# Mutating an antibody Fv against the TrpR-related protein YerC/YecD

The binder covers a largely helical surface of the TrpR-related protein YerC/YecD from Bacillota, where leucines lie among lysine, arginine and glutamate side chains and a short loop joins two helices. Every structure and every effect on binding described here is computed, not measured.

Target sequence: MCAKRSGDPAIEQLLEAIIKLQSIEECYDFFEELTTPKELQALSQRLEVAKLLLNGNTYMEIEAETGASTAIISRVKRILHNGNGSYRLMLNRLEQQSQ

Starting Fv: VH: QVQLVQSGAEVKKPGSSVKVSCKASGGRLFNDRISWVRQAPGQGLEWMGWITPSNGRTNYAQKFQGRVIITADESSNTAYMELNSLKSEDTAVYYCAKPGIPLEYDPDGGSLGYSIIWGQGTMVTVSS VL: DIVLTQTPLSLPVSLGDQASISCRSSQSLVDSDGDSYLHWYLQKPGQSPKLLIYKASNRESGVPDRFSGSGSGTDFTLKISRVEAEDLGVYFCSQHLSGYPYTFGAGTKLELK

Modelled complex:
Amino acid sequence: MCAKRSGDPAIEQLLEAIIKLQSIEECYDFFEELTTPKELQALSQRLEVAKLLLNGNTYMEIEAETGASTAIISRVKRILHNGNGSYRLMLNRLEQQSQ
Amino acid sequence: QVQLVQSGAEVKKPGSSVKVSCKASGGRLFNDRISWVRQAPGQGLEWMGWITPSNGRTNYAQKFQGRVIITADESSNTAYMELNSLKSEDTAVYYCAKPGIPLEYDPDGGSLGYSIIWGQGTMVTVSS
Amino acid sequence: DIVLTQTPLSLPVSLGDQASISCRSSQSLVDSDGDSYLHWYLQKPGQSPKLLIYKASNRESGVPDRFSGSGSGTDFTLKISRVEAEDLGVYFCSQHLSGYPYTFGAGTKLELK
Repeated sequence: MCAKRSGDPAIEQLLEAIIKLQSIEECYDFFEELTTPKELQALSQRLEVAKLLLNGNTYMEIEAETGASTAIISRVKRILHNGNGSYRLMLNRLEQQSQ
Repeated sequence: QVQLVQSGAEVKKPGSSVKVSCKASGGRLFNDRISWVRQAPGQGLEWMGWITPSNGRTNYAQKFQGRVIITADESSNTAYMELNSLKSEDTAVYYCAKPGIPLEYDPDGGSLGYSIIWGQGTMVTVSS
Repeated sequence: DIVLTQTPLSLPVSLGDQASISCRSSQSLVDSDGDSYLHWYLQKPGQSPKLLIYKASNRESGVPDRFSGSGSGTDFTLKISRVEAEDLGVYFCSQHLSGYPYTFGAGTKLELK
């Protein structure tokens, strides 16, 4: 999937590196070096917002649970409506994993 | 498909306690809020409380404060509801429920879809 | 807690009749996104509740179009345009506007005359 876009080789290299991660421990180590703590927290917040929106939670509940602003929640909601379906795909994969 | 499988029916005496289990199969319990709801024979549904297993936070309906304990165990992928000091009025079917991830929705509507998964229910009878 | 009041509690019908069930909330169920967080379920004897309508008017996948939900804020209606035998059972509304406690209407038993 990632290689089907032949645009920016640096972006493709990053995505190839991510695909090569083999454990949660390797993910922690790589993202700790790659991102600031604030960047990683923002990424995790967007994924949690997407999950809670798909679970049918209200904006008030999502703000309380995640600390995300109304602007962030609305942006993620628009992506869930109009995007390529990647949030749904990945969240479904995560939900369907047995321990 | 994620399924919630509950423990079997129980018969209890007044003053005792019951602990009902709710095990997830085909998916992980720990990522989602788990609610407990009961239904007395011929009556409507009554929410008892929920737990967020990932952080252990609970919220109990005021009616059950002090009598209900909701817990979750990540290693067994199971949530539990314990109700203490049972009375005959506690005779009911007890359900667990959790949200799901809706894959189908109307992209032309304003909705993202909605999914909820219920356990099969556990009958608890309280009699002397 | 938000109280949901259903009317009627019992609704005798003949097959092919139109049926209408009301749910009234003690406070507005509209969230900041403009949606009303009121849901309708059908429960048959010995079964878990099954979702029919979510957020006032959206039919769940697989629910026939003879079911329709309407309303906003505090007053909501579920209609069945032509009752079939499979529609018999207890209908109830539920809400989760405040997010954590679910509350439910008392239920409306749809049954044959």

Binder residues are labelled HC (heavy chain) or LC (light chain), and unlabelled residues belong to the target. Numbering runs sequentially along each chain.

At the start, CDR-H1 sits near Lys51, Asn55 and Glu95, while CDR-H3 stretches across Leu53, Leu54, Leu80, Arg88 and Leu91. The light chain meets Thr58, Tyr59, Glu61 and Lys77. Each step mutates the running best and is compared with it.

## Step 1: HC N31F/P102V/Y105P/L112I

HC N31F/P102V/Y105P/L112I is a predicted gain and becomes the running best. In CDR-H1, HC Phe31 keeps the backbone hydrogen bond to Lys51 and adds packing against Lys51, Leu91, Leu94 and Glu95, whose hydrocarbon portions suit an aromatic ring.

In CDR-H3, HC Ile112 trades contact with Lys77 for Leu54, which HC Val102 and HC Ile101 both leave. HC Pro105 stays against Arg88 but lacks the tyrosine's hydrogen bond to the His81 backbone. HC Arg33 also loses its salt bridge to Glu65. The added nonpolar contact may outweigh these losses, although no single mutation can be credited.

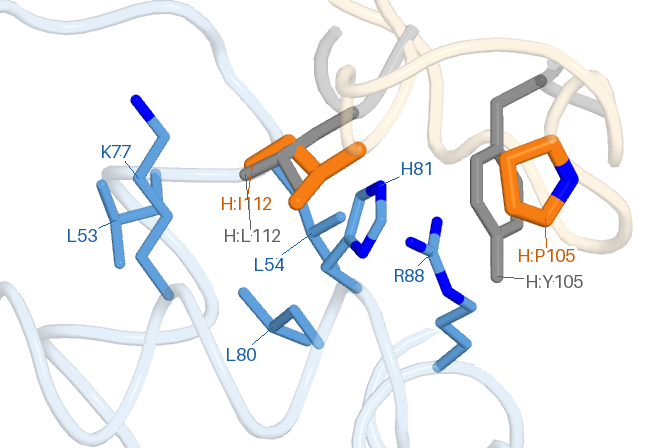
HC L112I and Y105P beside Leu53, Leu54, Leu80, His81 and Arg88, with old side chains in gray, new ones in orange and target residues in blue. The close-ups each come from a single predicted structure, whose polar contacts are dashed; some don't hold up in repeat predictions, and the text doesn't count them.

## Step 2: HC R28S with LC D33N

HC R28S with LC D33N is expected to hurt badly and is not kept. In CDR-H1, HC Arg28 hydrogen-bonds to the backbone of Leu94 and Glu95 and lies along Glu95 and Gln97. In CDR-L1, LC Asp33 touches Tyr59 and forms a salt bridge with Lys77. The variant cannot be placed reliably on the target, so the lost reach of one residue and the lost charge of the other are only possible causes.

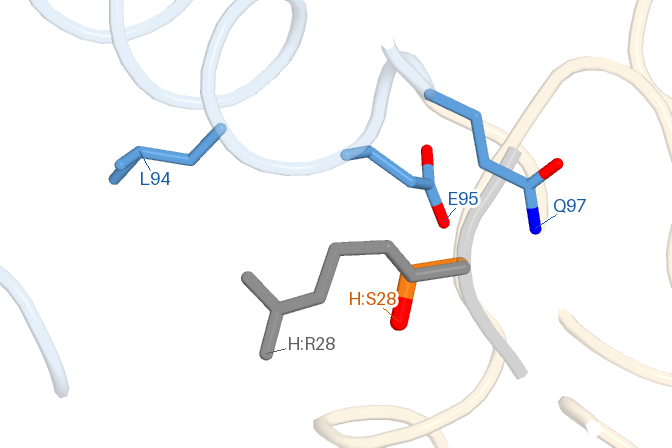
HC R28S with Leu94, Glu95 and Gln97.

## Step 3: HC D32N

HC D32N is expected to help, and it joins the running best. The CDR-H1 aspartate holds a negative charge close to Glu95. Asparagine is similar in size but neutral, and only grazes Asn55 and Glu95, so the benefit probably comes from relieving repulsion.

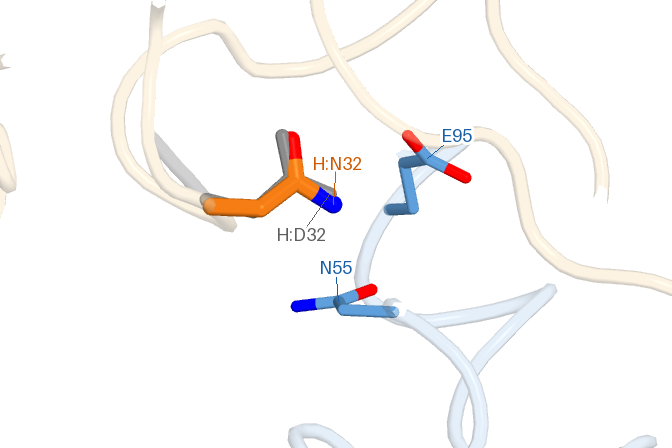
HC D32N with Asn55 and Glu95.

## Step 4: HC F31E/P99T

HC F31E/P99T brings a large predicted loss and is dropped. In the running best, HC Phe31 rests against Leu91 and Leu94, and HC Pro99 of CDR-H3 meets Asn55. No dependable complex emerges for the variant. Glutamate would put a charge beside those leucines and the like-charged Glu95, while removing proline could loosen the loop.

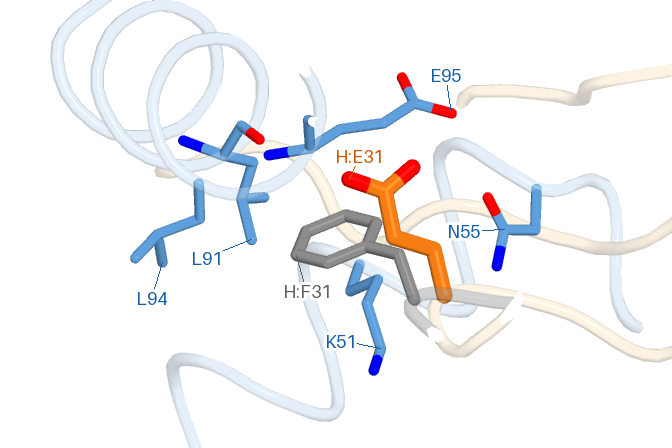
HC F31E, laid onto the earlier design's pose, near Lys51, Leu91, Leu94 and Glu95.

## Step 5: HC I101E with LC D35L

Combining HC I101E with LC D35L is expected to hurt greatly, and the running best stands. The mutations replace a CDR-H3 isoleucine lying against Asn92 and a CDR-L1 aspartate paired with Lys77. The new contacts are uncertain, but leucine cannot form that salt bridge, and glutamate may be costly to bury.

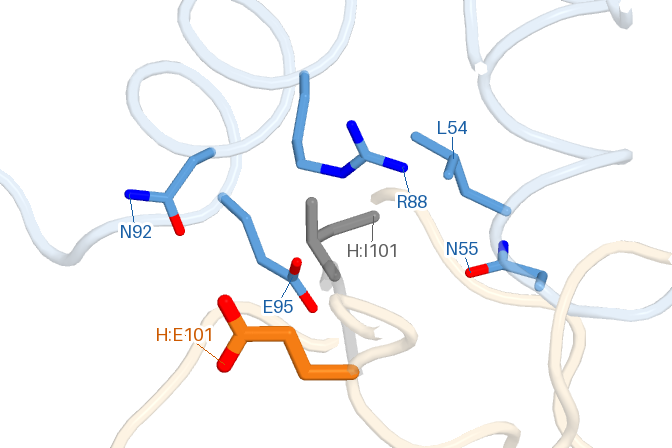
HC I101E with Leu54, Asn55, Arg88, Asn92 and Glu95.

## Step 6: LC S98D/Y102F

LC S98D/Y102F is a predicted loss and is set aside. In CDR-L3, LC Ser98 hydrogen-bonds to Thr58 and touches Met60. Aspartate retains the Met60 contact and bonds to the Glu61 backbone instead, but it brings its charge close to that glutamate, a plausible penalty. Neither aromatic residue at LC 102 makes lasting contact with the target.

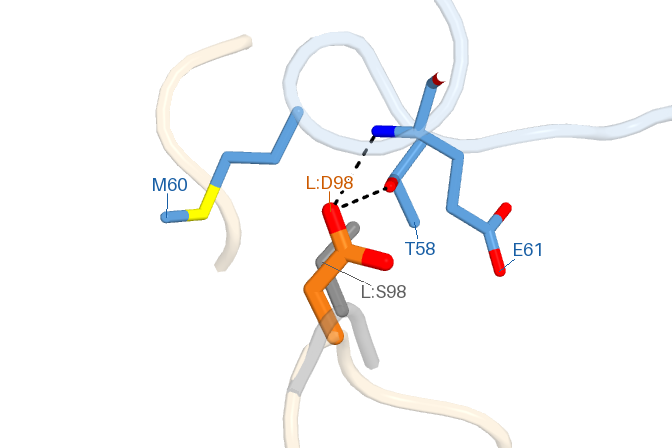
LC S98D with Thr58, Met60 and Glu61.

## Step 7: HC I112R/Y114W

With HC I112R/Y114W the predicted loss is large, and neither mutation is kept. HC Ile112 nestles among Leu53, Leu54, Leu80 and His81, while HC Tyr114 covers Asn55 and Gly56. The variant's position is unresolved. A charged arginine probably suits the leucine cluster poorly, and tryptophan may be too bulky for its site.

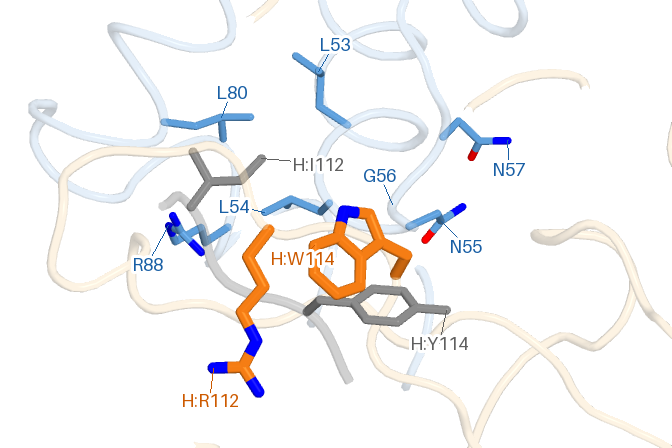
HC I112R/Y114W, laid onto the earlier design's pose, near Leu53, Leu54, Asn55, Gly56 and Leu80.

## Step 8: HC G26N/N32Y/Y114S with LC D35Y

HC G26N/N32Y/Y114S with LC D35Y is expected to hurt severely and is discarded. Beforehand, HC Gly26 only brushes Gln96, and HC Asn32 skims Asn55 and Glu95. The firmer contacts at stake are those of HC Tyr114 with Asn55 and Gly56 and the LC Asp35 salt bridge to Lys77. Without a trustworthy model of the new complex, the four effects cannot be separated.

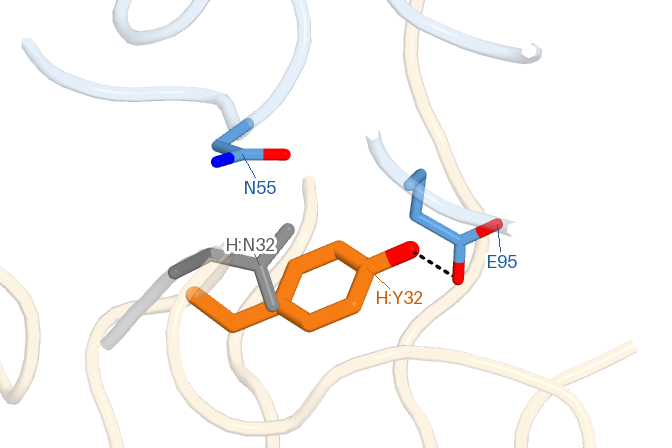
HC N32Y with Asn55 and Glu95.

## Step 9: HC F31Q

HC F31Q alone gives a predicted loss, so phenylalanine stays. Glutamine preserves the backbone hydrogen bond to Lys51 but gives up the packing against Lys51, Leu91, Leu94 and Glu95. Hydrogen bonds from HC Arg28 to the Leu94 backbone and from LC His96 to the Gly56 backbone also disappear. This step isolates the position and suggests that the nonpolar ring contributes beyond what the backbone provides.

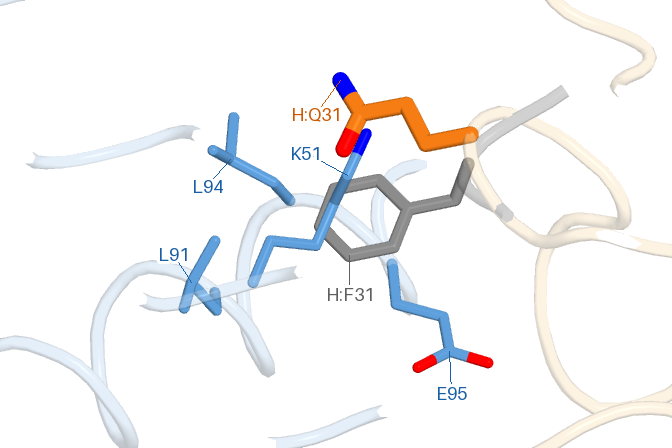
HC F31Q with Lys51, Leu91, Leu94 and Glu95.

## Step 10: HC F31Q/P99T/S111G/I112L

HC F31Q/P99T/S111G/I112L produces a large predicted loss and is not adopted. The original residues reach the Leu91 patch, Asn55, the edge of His81 and the Leu53 cluster, respectively; their replacements cannot be located with confidence. HC F31Q alone costs less, and HC Leu112 is accommodated in the starting design. HC P99T recurs from step 4, which makes it a suspect without isolating it.

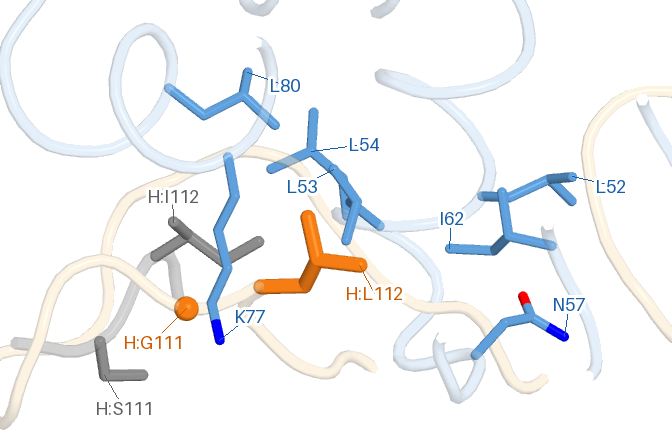
HC I112L and S111G, laid onto the earlier design's pose, near Leu53, Leu54, Lys77 and Leu80.

## Step 11: LC S98K

LC S98K is predicted to be roughly neutral, and serine remains in the running best. Lysine gives up the Thr58 hydrogen bond and the Met60 contact and only just reaches Glu61, while LC His96 loses its bond to the Gly56 backbone. The serine contacts thus seem dispensable, which points toward charge repulsion, or the accompanying LC Y102F, as the problem in step 6.

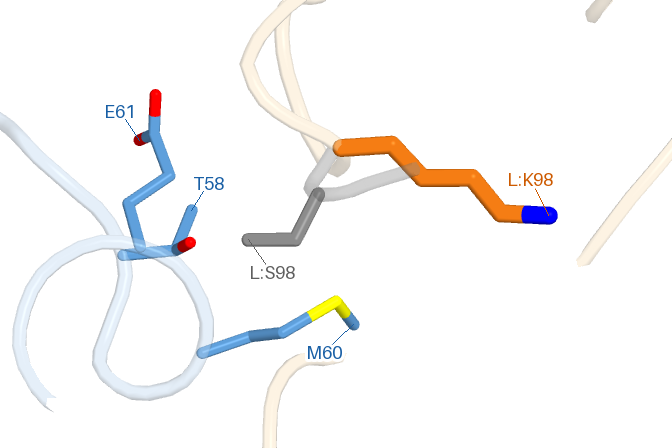
LC S98K with Thr58, Met60 and Glu61.

## Step 12: HC V102P with LC D31E

HC V102P with LC D31E is expected to help, and both mutations are carried forward. The restored proline regains contact with Leu54 and keeps the backbone hydrogen bond to Arg88. In CDR-L1, LC Glu31 stays against Thr58 but loses the aspartate's bond to the Tyr59 backbone. HC Arg28 also leaves Gln97, and the LC His96 bond to Gly56 goes. Proline's packing and rigidity may compensate, but the contacts do not clearly explain the result.

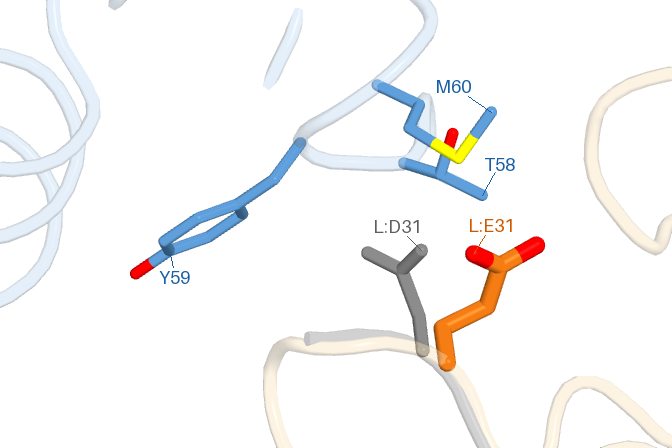
LC D31E with Thr58, Tyr59 and Met60.

## Step 13: HC S111E with LC Y102I

HC S111E with LC Y102I yields a predicted gain and a new running best. Where serine merely skirts His81, HC Glu111 forms a salt bridge with Lys77. LC Ile102 loses the tyrosine's faint contact with Glu61, and LC His96 now lies against that glutamate and hydrogen-bonds to it. HC Arg28 regains Gln97. The new charge pair is an attractive explanation, though the light-chain rearrangement may also contribute.

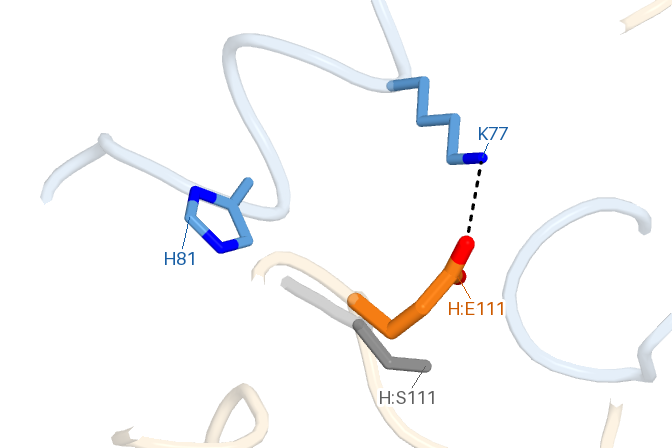
HC S111E with Lys77 and His81.

## Step 14: HC K98R/I101K

HC K98R/I101K is expected to hurt substantially and is rejected. At the base of CDR-H3, HC Arg98 preserves the lysine's salt bridge to Glu95. HC Ile101, however, by now fits against Leu54, Leu91, Asn92 and Glu95, whereas lysine there retains only a glancing contact with Glu95. HC Asn32 loses its packing against Asn55, although HC Arg28 gains a bond to the Leu94 backbone. Lost hydrophobic contact at HC 101 is the likeliest cause.

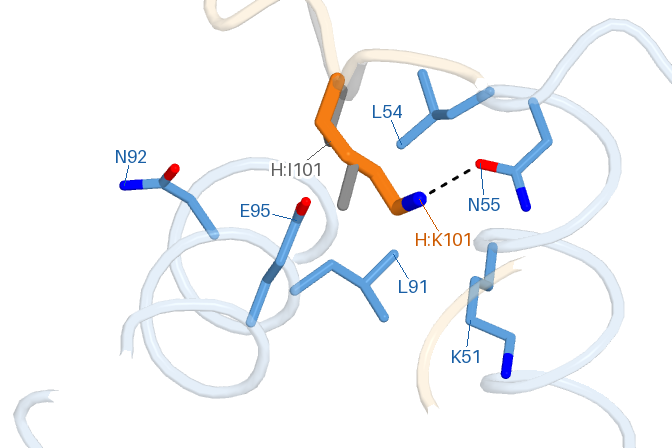
HC I101K with Leu54, Leu91, Asn92 and Glu95.

## Step 15: HC G27H/N32L/P105W/G110H

HC G27H/N32L/P105W/G110H carries a large predicted loss, leaving the running best unchanged. At this stage HC Asn32 hydrogen-bonds to Asn55, and HC Pro105 leans on His81 and Arg88. HC Gly27 lightly meets Glu95 and Gln96, as HC Gly110 does His81. The variant has no well-defined placement. Leucine cannot supply the side-chain hydrogen bond, and the added rings may crowd the interface or reshape the loops.

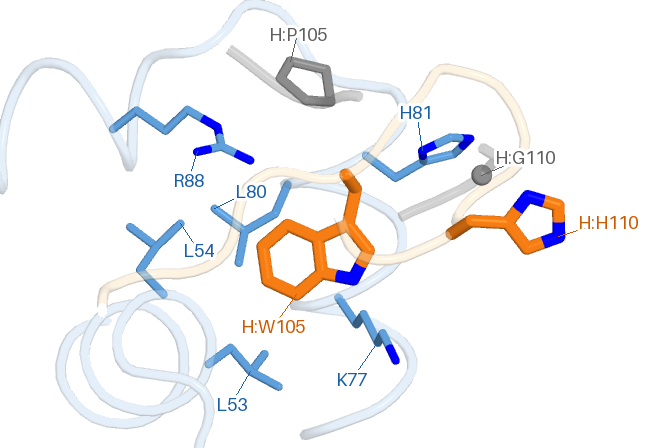
HC P105W and G110H with Lys77, Leu80, His81 and Arg88.

## Step 16: HC G27D/F31I/G113D with LC D33N

HC G27D/F31I/G113D with LC D33N is expected to hurt sharply and is not retained. The glycines lie near Glu95 and Leu54, respectively, where aspartates could meet a like charge and a nonpolar surface. The HC Phe31 ring is also removed, and the residue against Tyr59 changes. These explanations are tentative because the modelled complex is unreliable.

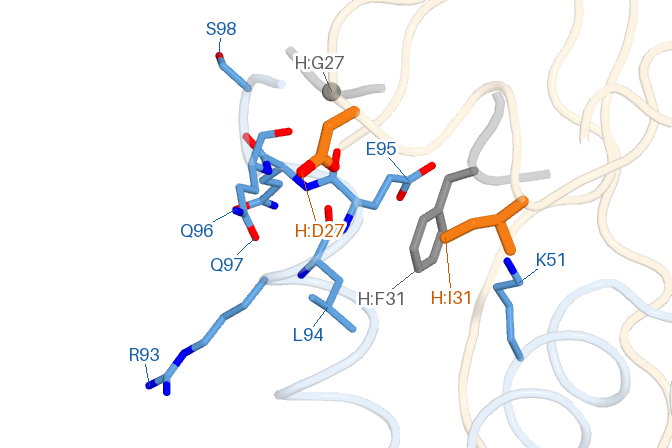
HC F31I and G27D, laid onto the earlier design's pose, near Lys51, Leu94, Glu95 and Gln96.

## The resulting design and what the target favors

The overall best is the design from step 13, a large predicted gain over the start, with an interface modelled at moderate confidence. It carries HC N31F/D32N/Y105P/S111E/L112I and LC D31E/Y102I, with HC 102 back at its original proline.

Final Fv: VH: QVQLVQSGAEVKKPGSSVKVSCKASGGRLFFNRISWVRQAPGQGLEWMGWITPSNGRTNYAQKFQGRVIITADESSNTAYMELNSLKSEDTAVYYCAKPGIPLEPDPDGGEIGYSIIWGQGTMVTVSS VL: DIVLTQTPLSLPVSLGDQASISCRSSQSLVESDGDSYLHWYLQKPGQSPKLLIYKASNRESGVPDRFSGSGSGTDFTLKISRVEAEDLGVYFCSQHLSGYPITFGAGTKLELK

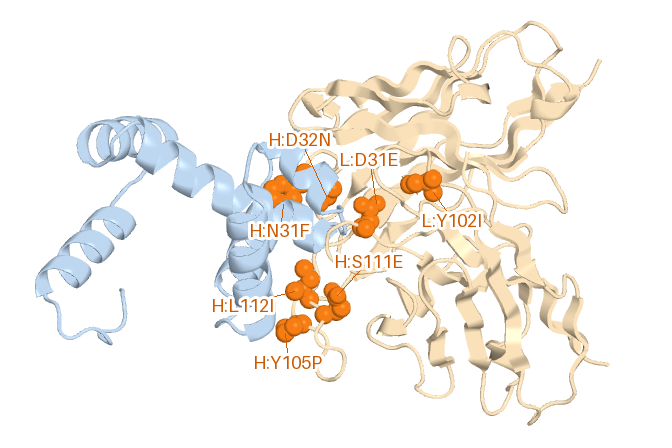
The whole final complex, with the target in pale blue, the binder in pale orange and side chains that differ from the start as orange spheres.

The predictions favor nonpolar side chains over the target's leucines: HC Phe31 at Leu91 and Leu94, HC Ile101 and HC Pro102 at Leu54, and HC Ile112 among Leu53, Leu54 and Leu80. Of these, only the phenylalanine is supported by a single mutation. The CDR-H3 backbone adds hydrogen bonds to Arg88, and HC Pro99 and HC Tyr114 cover Asn55.

Around this core, the favored designs complement the target's charges. HC Glu111 and LC Asp35 pair with Lys77, HC Lys98 with Glu95, and HC Arg33 with Glu61 and Glu65. A neutral amide is preferred to an acid at HC 32, while LC 98 accepts either serine or lysine.

The predictions argue against acids beside Glu95, and perhaps Glu61, and against charged or polar replacements on the leucine patches. Variants that remove HC Pro99, HC Tyr114 or LC Asp35, or enlarge the loop glycines, also fare poorly, although those mutations appear only in combination with others.